# Designing a minibinder against dUTP diphosphatase

The target was dUTP diphosphatase, with this sequence: MFLKIKAITDFTYNYFKFVANESATESGLDLVTPQTTIVPPKAIGFKIKLGLKCEPSFEDGLVRGFYLYPRSSMGSKTPLRLANSVGIIDFSYRGEIMAVVDNISDEEFKVEQGVRLFQLCSPDLSPIKFKLLTDDEELSSTDRGEGGFGSTGIEVEYKLPKQIQKLFD

The starting minibinder had this sequence: SELDYDKIKKQLIKIAENAKKRGADKEEIDTALQLLKKADDDEEMAKFLRQLMRSDIFEYMSEEDQETLKELLEEVEEAMQ

Computed backbone of the complex, before any changes:
């Protein structure tokens, strides 16, 4: 899988610039926490913004989604768990990549800038190559856009009480 | 780990600051130093060192500092075995 990467933050841009020339033999592309974030005690479905947008392509030209996985350090060293077990990122998604987490602890957890808890994986776990886009470059537009109308998943918040609330209004 | 990461991190901070004085990009250096702060085991340190050696920052290092990086990576990789 090949990714065009659009950084949202200066930190994310400089991270991918720093790692751009690394020979990738690993199954995942590590993502970095672009800004320190505090996850509340016992949080359910807390969104962590990862400071990037992606456009995937495949050598055979076929349409495929890809994955957001935890790195092993998230499970072994933190009380954070992916709320959805794995993030499925559709081929046409052009919004910000987010991780949706639960905090299983009774204490807040601080995810500091520069910590690597998440990775992107191709469908077959082959190494990911990428191009870091400059400020003047844009991702391709899609019918879904950045999670606009007809959006299917990555930006879906768990808001069941809100939808139920509207039914009673 | 058998390695003294506080000592290794101090050496790497000095190398990065020397590279900045020689013209390396300040924002890339500052980002690398934030990543270094979070390299707390052999696997994360080895990954950081490989990334640093392949980065644009490496080209601004003295030959002595480049050799020090190679030696540090060898030490960390040996500790992982």
């Amino acid at each position: 899988m090949f990714l065009k990467i659009k950084a949202i933050t200066d930190f994310t841009y400089n991270y991918f610039k720093f790692v751009a020339n690394e020979s990738a033999t690993e199954s995942g592309l590590d993502l970095v926490t672009p800004q320190t974030t505090i996850v509340p005690p016992k949080a359910i479905g807390f969104k962590i913004k990862l400071g990037l947008k992606c456009e995937p392509s495949f050598e055979d030209g076929l349409v495929r989604g890809f994955y957001l996985y935890p790195r092993s350090s998230m499970g072994s060293k933190t009380p954070l768990r992916l709320a959805n077990s794995v993030g499925i990122i559709d081929f046409s998604y052009r919004g910000e990549i987010m991780a949706v987490v639960d905090n299983i602890s009774d204490e807040e957890f601080k995810v500091e800038q520069g910590v690597r808890l998440f990775q992107l994986c191709s469908p077959d776990l082959s190494p990911i190559k990428f191009k870091l886009l400059t400020d003047d470059e844009e991702l391709s537009s899609t019918d879904r856009g950045e999670g606009g109308f007809g959006s299917t998943g990555i930006e879906v918040e768990y808001k069941l009480p809100k939808q139920i609330q509207k039914l009673f209004d | 780990s058998e390695l003294d990461y506080d000592k290794i991190k101090k050496q790497l901070i000095k190398i990065a600051e020397n590279a900045k004085k020689r013209g390396a990009d300040k924002e890339e250096i500052d980002t690398a130093l934030q990543l270094l702060k979070k390299a707390d085991d052999d696997e994360e340190m080895a990954k950081f060192l490989r990334q640093l050696m392949r980065s644009d920052i490496f080209e601004y290092m003295s030959e002595e500092d480049q050799e020090t990086l190679k030696e540090l990576l060898e030490e960390v990789e040996e500790a992982m075995q």

Nothing here rests on a binding measurement; every structure and every effect is a prediction.

## Along the binder's second helix

The first design made the replacement E27T in helix 2, where Glu27 hydrogen-bonded to target Asn14 and sat near the like-charged target Asp10. The predicted interaction with the target was greatly weakened. Thr27 only grazed Asn14, and binder Glu28 and Thr31 lost aromatic contacts. A β-branched residue may have disturbed this stretch of helix, though the contacts hardly explain so large a drop.

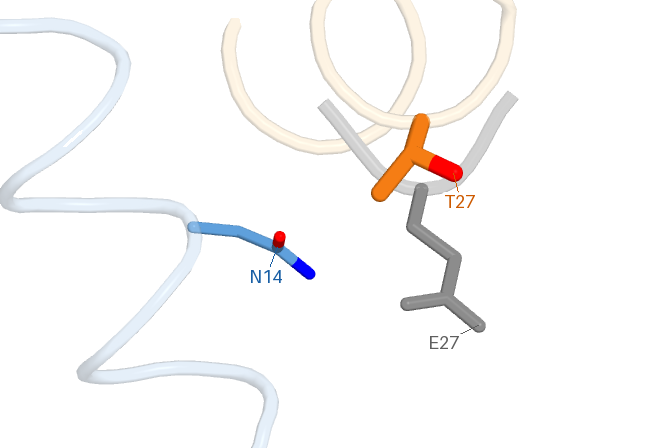
E27T beside target Asn14, with the old side chain gray, the new one orange and the target's residues blue. These views use one predicted model apiece and draw its polar contacts as dashes; some don't hold up in repeat predictions, and the text doesn't count them.

Next came D25E/K38S. Asp25, in a loop, brushed target Asn14 and Lys17, while Lys38 lay against target Val115 and formed a salt bridge with Glu112. Binding-wise, the variant was modelled as essentially unchanged, so the starting design remained the incumbent. Glu25 found no lasting partner and Ser38 kept only Val115. Binder Gln34 picked up a hydrogen bond to the target's Gln113 backbone, perhaps offsetting the lost bridge.

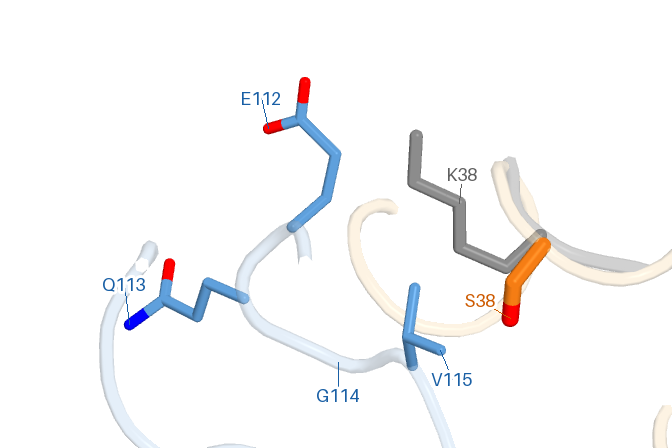
K38S beside target Glu112, Gln113, Gly114 and Val115.

Q34I replaced a helix 2 glutamine that rested against target Phe11. The predicted binding call was a gain, and this design became the incumbent. Ile34 kept Phe11 and also reached target Gln113. A hydrocarbon side chain probably covers that aromatic ring better than an amide, which is costly to take out of water.

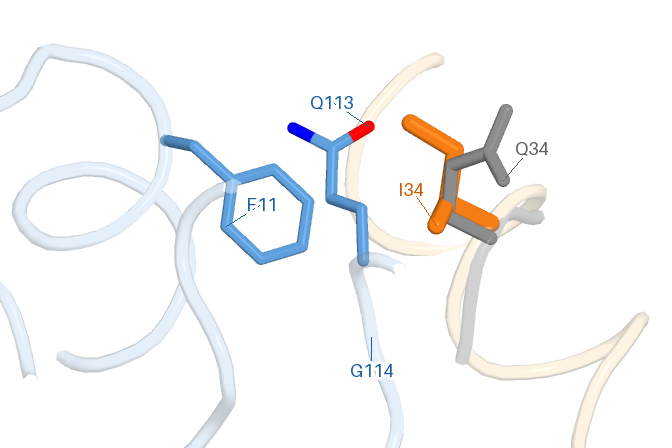
Q34I with target Phe11, Gln113 and Gly114.

## Charged side chains on helices 2 and 3

E44W/K47Y put two aromatics on helix 3. Glu44 had paired with target Arg71, and Lys47 with target Glu26 and Asp30, despite lying close to the target's Arg71 and Arg116. The computed interaction was weakened. Trp44 leaned on Arg116 and Tyr47 on target Val19, but the salt bridges from both positions were gone. The rings were presumably poor compensation on so charged a surface, although their separate effects are unknown.

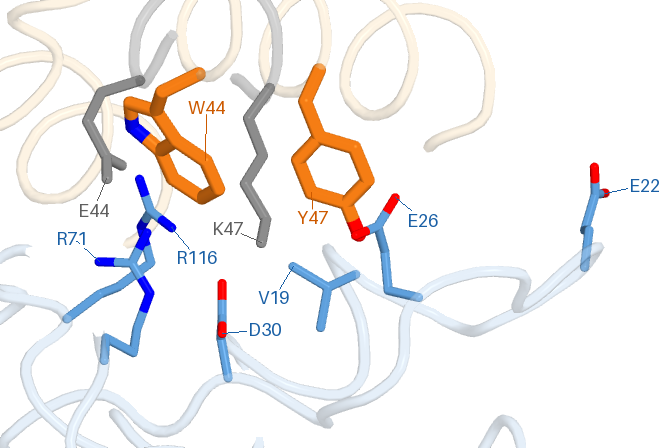
E44W/K47Y among target Val19, Glu22, Glu26, Asp30, Arg71 and Arg116.

K38Y/R54Y changed the lysine paired with target Glu112 and a helix 3 arginine that touched target Asn21 and Glu22, with a backbone hydrogen bond to Asn21. Predicted binding stayed about level with the incumbent. Tyr38 hydrogen-bonded to Glu112 and covered target Gly114 and Val115, while Tyr54 kept the backbone bond. Neither site seemed to need a positive charge.

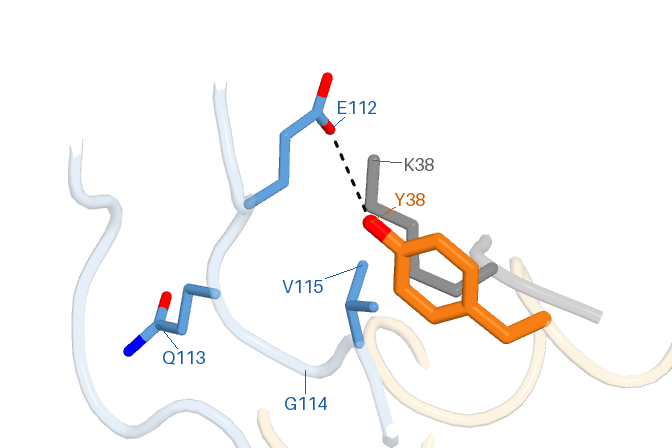
K38Y beside target Glu112, Gln113, Gly114 and Val115.

E28D/A32N altered two helix 2 residues that both touched target Phe18; Glu28 also formed a salt bridge with target Lys17. The modelled call was a heavy loss. Asp28 held the bridge but fell short of Phe18, Asn32 scarcely met the ring, and binder Ile57 lost it too. A larger, polar residue at position 32 may have spoiled the fit around this phenylalanine.

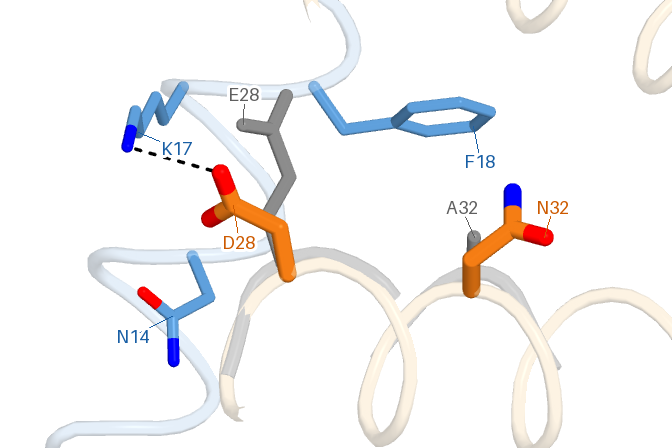
E28D/A32N with target Asn14, Lys17 and Phe18.

E28D/K47I shortened the same glutamate and removed the lysine that bridged target Glu26 and Asp30. In this variant the predicted interaction was preserved. Asp28 again kept target Lys17, and Ile47 rested on target Arg116 without either bridge. Lys47's ion pairs therefore looked dispensable, which cast suspicion on E44W or the bulk of Tyr47 in the aromatic pair. Tolerance of Asp28 likewise pointed to A32N in the previous design.

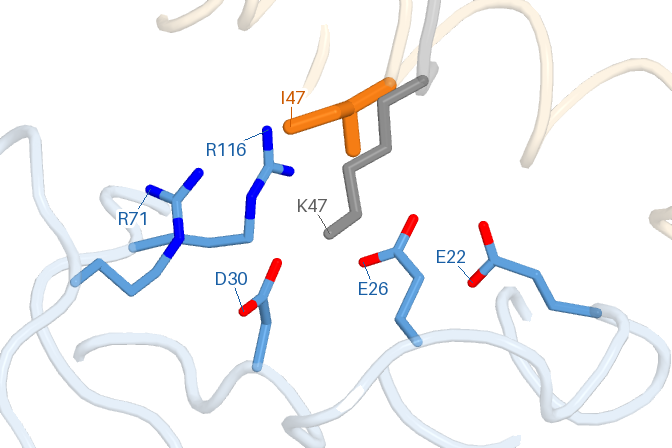
K47I among target Glu22, Glu26, Asp30, Arg71 and Arg116.

## Around target Phe18 and Arg116

T31A/Q51E involved both helices. Thr31 touched target Phe11, Asn14 and Tyr15, while Gln51 lay against target Phe18, Val19 and Glu22 and hydrogen-bonded to Glu22 and Arg116. Binding-wise, the variant was predicted to be improved, and it became the incumbent, carrying Q34I along. Ala31 kept Phe11 and Asn14. Glu51 retained its packing and formed a salt bridge with Arg116. Binder Leu35 now also reached Arg116, and binder Arg54 paired with Glu22. The new ion pairs and alanine's preference for helices are both plausible causes, but neither replacement was tested alone.

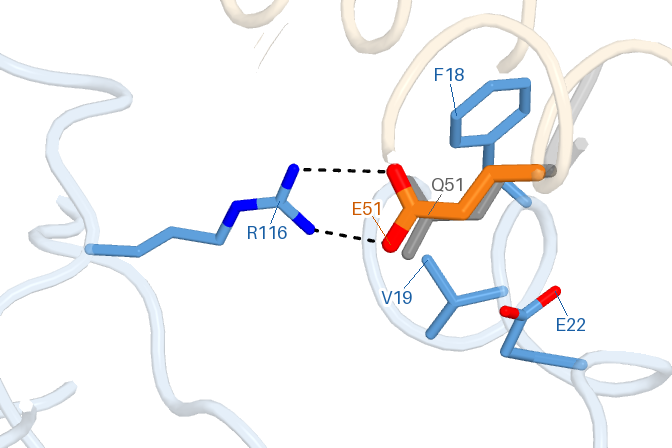
Q51E with target Phe18, Val19, Glu22 and Arg116.

E27N/K38N came next. In this incumbent Glu27 only skimmed target Asn14, and Lys38 bridged target Glu112 while lying over Gly114 and Val115. The computed call was no real change. Asn27 stayed marginal, and Asn38 traded the bridge for a hydrogen bond to the target's Gln113 backbone. Glutamate was apparently not required at position 27 here, so the earlier drop may have reflected threonine itself or the different background.

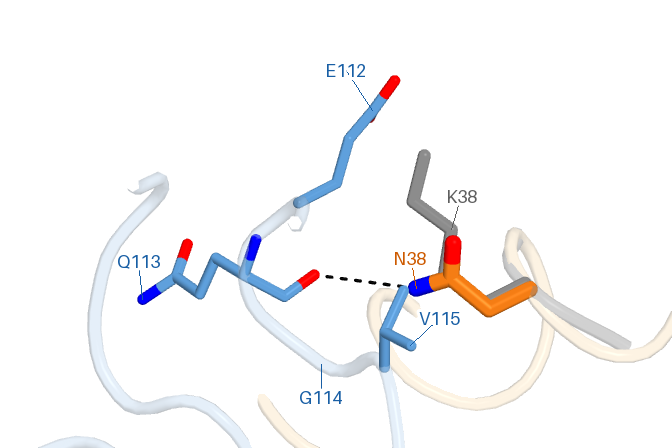
K38N beside target Glu112, Gln113, Gly114 and Val115.

L35V trimmed a helix 2 leucine that contacted target Tyr15, Phe18, Gly114 and Arg116. The interaction was predicted to weaken. Val35 touched Tyr15, Phe18 and Val19 but no longer the loop bearing Gly114 and Arg116. The binder shifted, and its Asp25 and Glu28 lost contacts with target Lys17. Valine was probably too short to span from the target's helix to that loop.

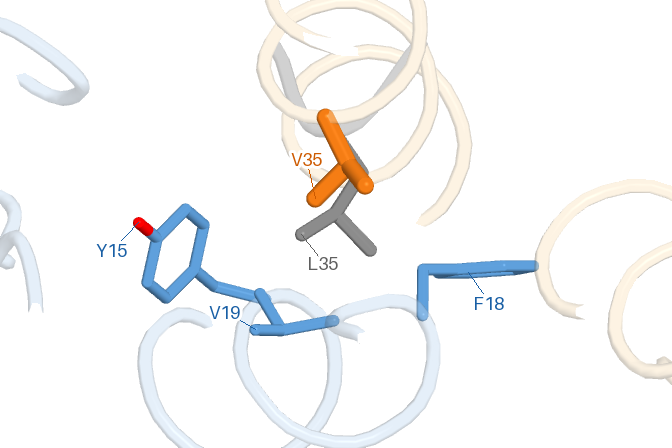
L35V with target Tyr15, Phe18 and Val19, the old binder laid onto the new pose.

## The periphery and the aromatic face

R54N replaced an arginine that now lay along target Asn21, Glu22 and Ser23, with a backbone hydrogen bond to Asn21 and a salt bridge to Glu22. Modelled binding was effectively unchanged. Asn54 kept the backbone bond and hydrogen-bonded to Glu22, suggesting that the salt bridge had contributed little.

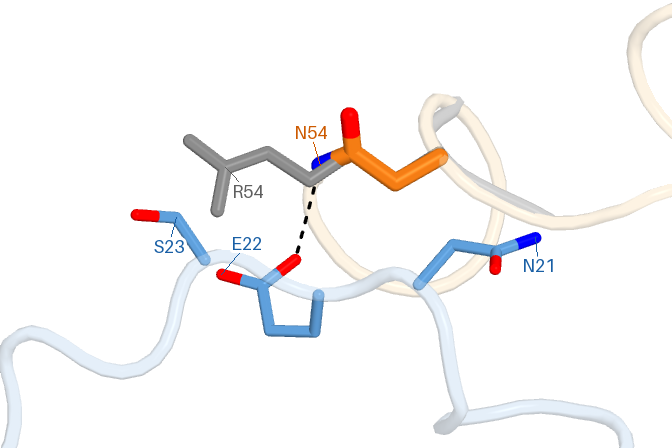
R54N beside target Asn21, Glu22 and Ser23.

E74K reversed a charge on helix 5, at a position with no persistent target contact. The predicted call was no change. Lys74 found no partner either, consistent with a site outside the interface.

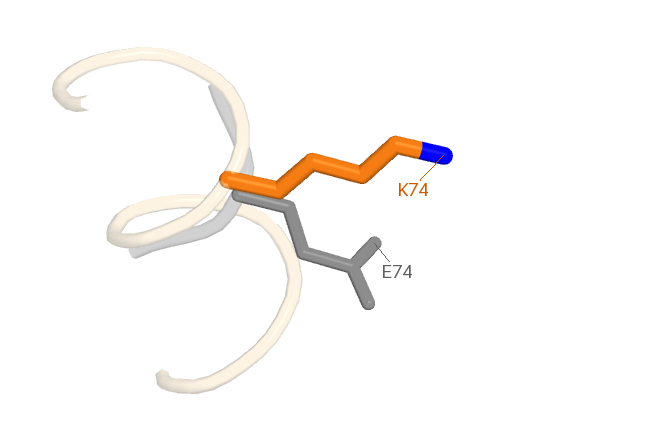
E74K, with no target residue near enough to be drawn.

A32F/D56N changed the alanine against target Phe18 and a helix 4 aspartate that lightly touched target Lys17 and Asn21. The computed interaction was much weakened. Phe32 still contacted Phe18, and Asn56 gained a hydrogen bond to Asn21, so the contacts alone do not explain the result. Given A32N, I suspect position 32 had little room beyond a methyl group, though removing a negative charge near Lys17 may also have mattered.

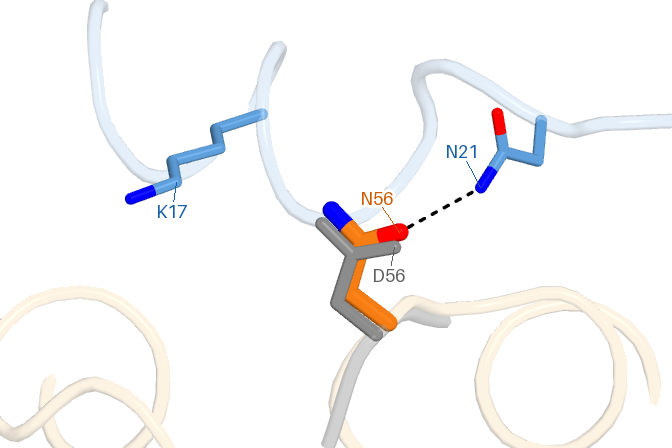
D56N with target Lys17 and Asn21.

K10R/R54N combined a replacement on helix 1, where Lys10 made no lasting target contact, with another change to the arginine paired with target Glu22. Predicted binding again matched the incumbent. Arg10 stayed clear of the target, and Asn54 kept only its hydrogen bond to Glu22, so even the backbone bond to target Asn21 appeared optional.

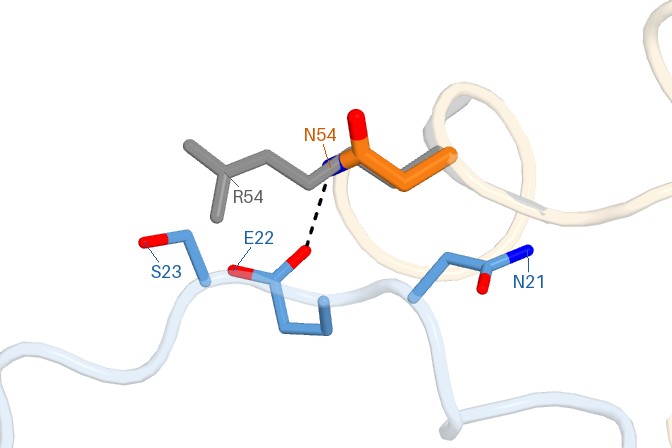
R54N, from the K10R/R54N design, beside target Asn21, Glu22 and Ser23.

E28Q/L35Q placed amides at the glutamate that touched target Lys17 and Phe18 and at the leucine seated among target Tyr15, Phe18, Gly114 and Arg116. The predicted call was a large loss. Gln28 lost the Lys17 salt bridge and the Phe18 contact. Gln35 hydrogen-bonded to Arg116 and the Gly114 backbone, while binder Ala31, Ile34 and Lys38 each gave up some packing. Those hydrogen bonds may not have repaid burying an amide against two aromatic rings, but the lost charge could share the blame.

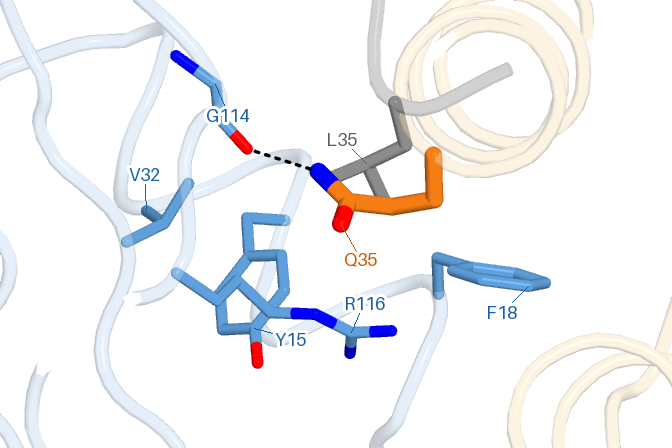
L35Q among target Tyr15, Phe18, Val32, Gly114 and Arg116.

## What the target asks of a binder

The best design carried T31A/Q34I/Q51E. It was predicted to bind far better than the starting minibinder, with a confidently modelled interface.

Its sequence was: SELDYDKIKKQLIKIAENAKKRGADKEEIDAALILLKKADDDEEMAKFLRELMRSDIFEYMSEEDQETLKELLEEVEEAMQ

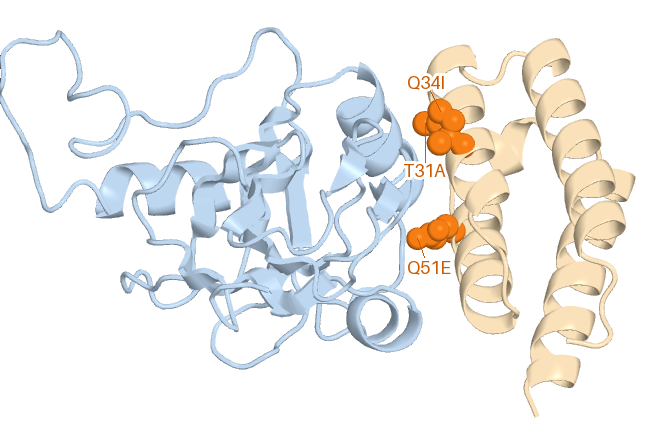
The whole final complex, with the target pale blue, the binder pale orange and the side chains that differ from the start as orange spheres.

The predictions favor close, nonpolar cover for the target's Phe11, Tyr15 and Phe18. On the binder, that means isoleucine at 34, the reach of leucine at 35 and probably a small residue at 32, with alanine fitting well at 31. Binder Phe48, Leu52, Ser55 and Ile57 also surrounded Phe18 but were never varied.

Around that core, the predictions favor acidic binder residues facing the target's basic ones: position 28 toward Lys17, 44 toward Arg71 and 51 toward Arg116. Each of these preferences is inferred from paired replacements. Binder positions 38 and 54 accepted varied side chains, 47 accepted isoleucine, and the replacements at 10 and 74 made no predicted difference.

The models argue against threonine at 27, a shorter or polar residue at 35, a bulkier one at 32, and aromatics at 44 and 47 together. Extra hydrogen bonds did not rescue designs that also altered the binder residues against target Phe18.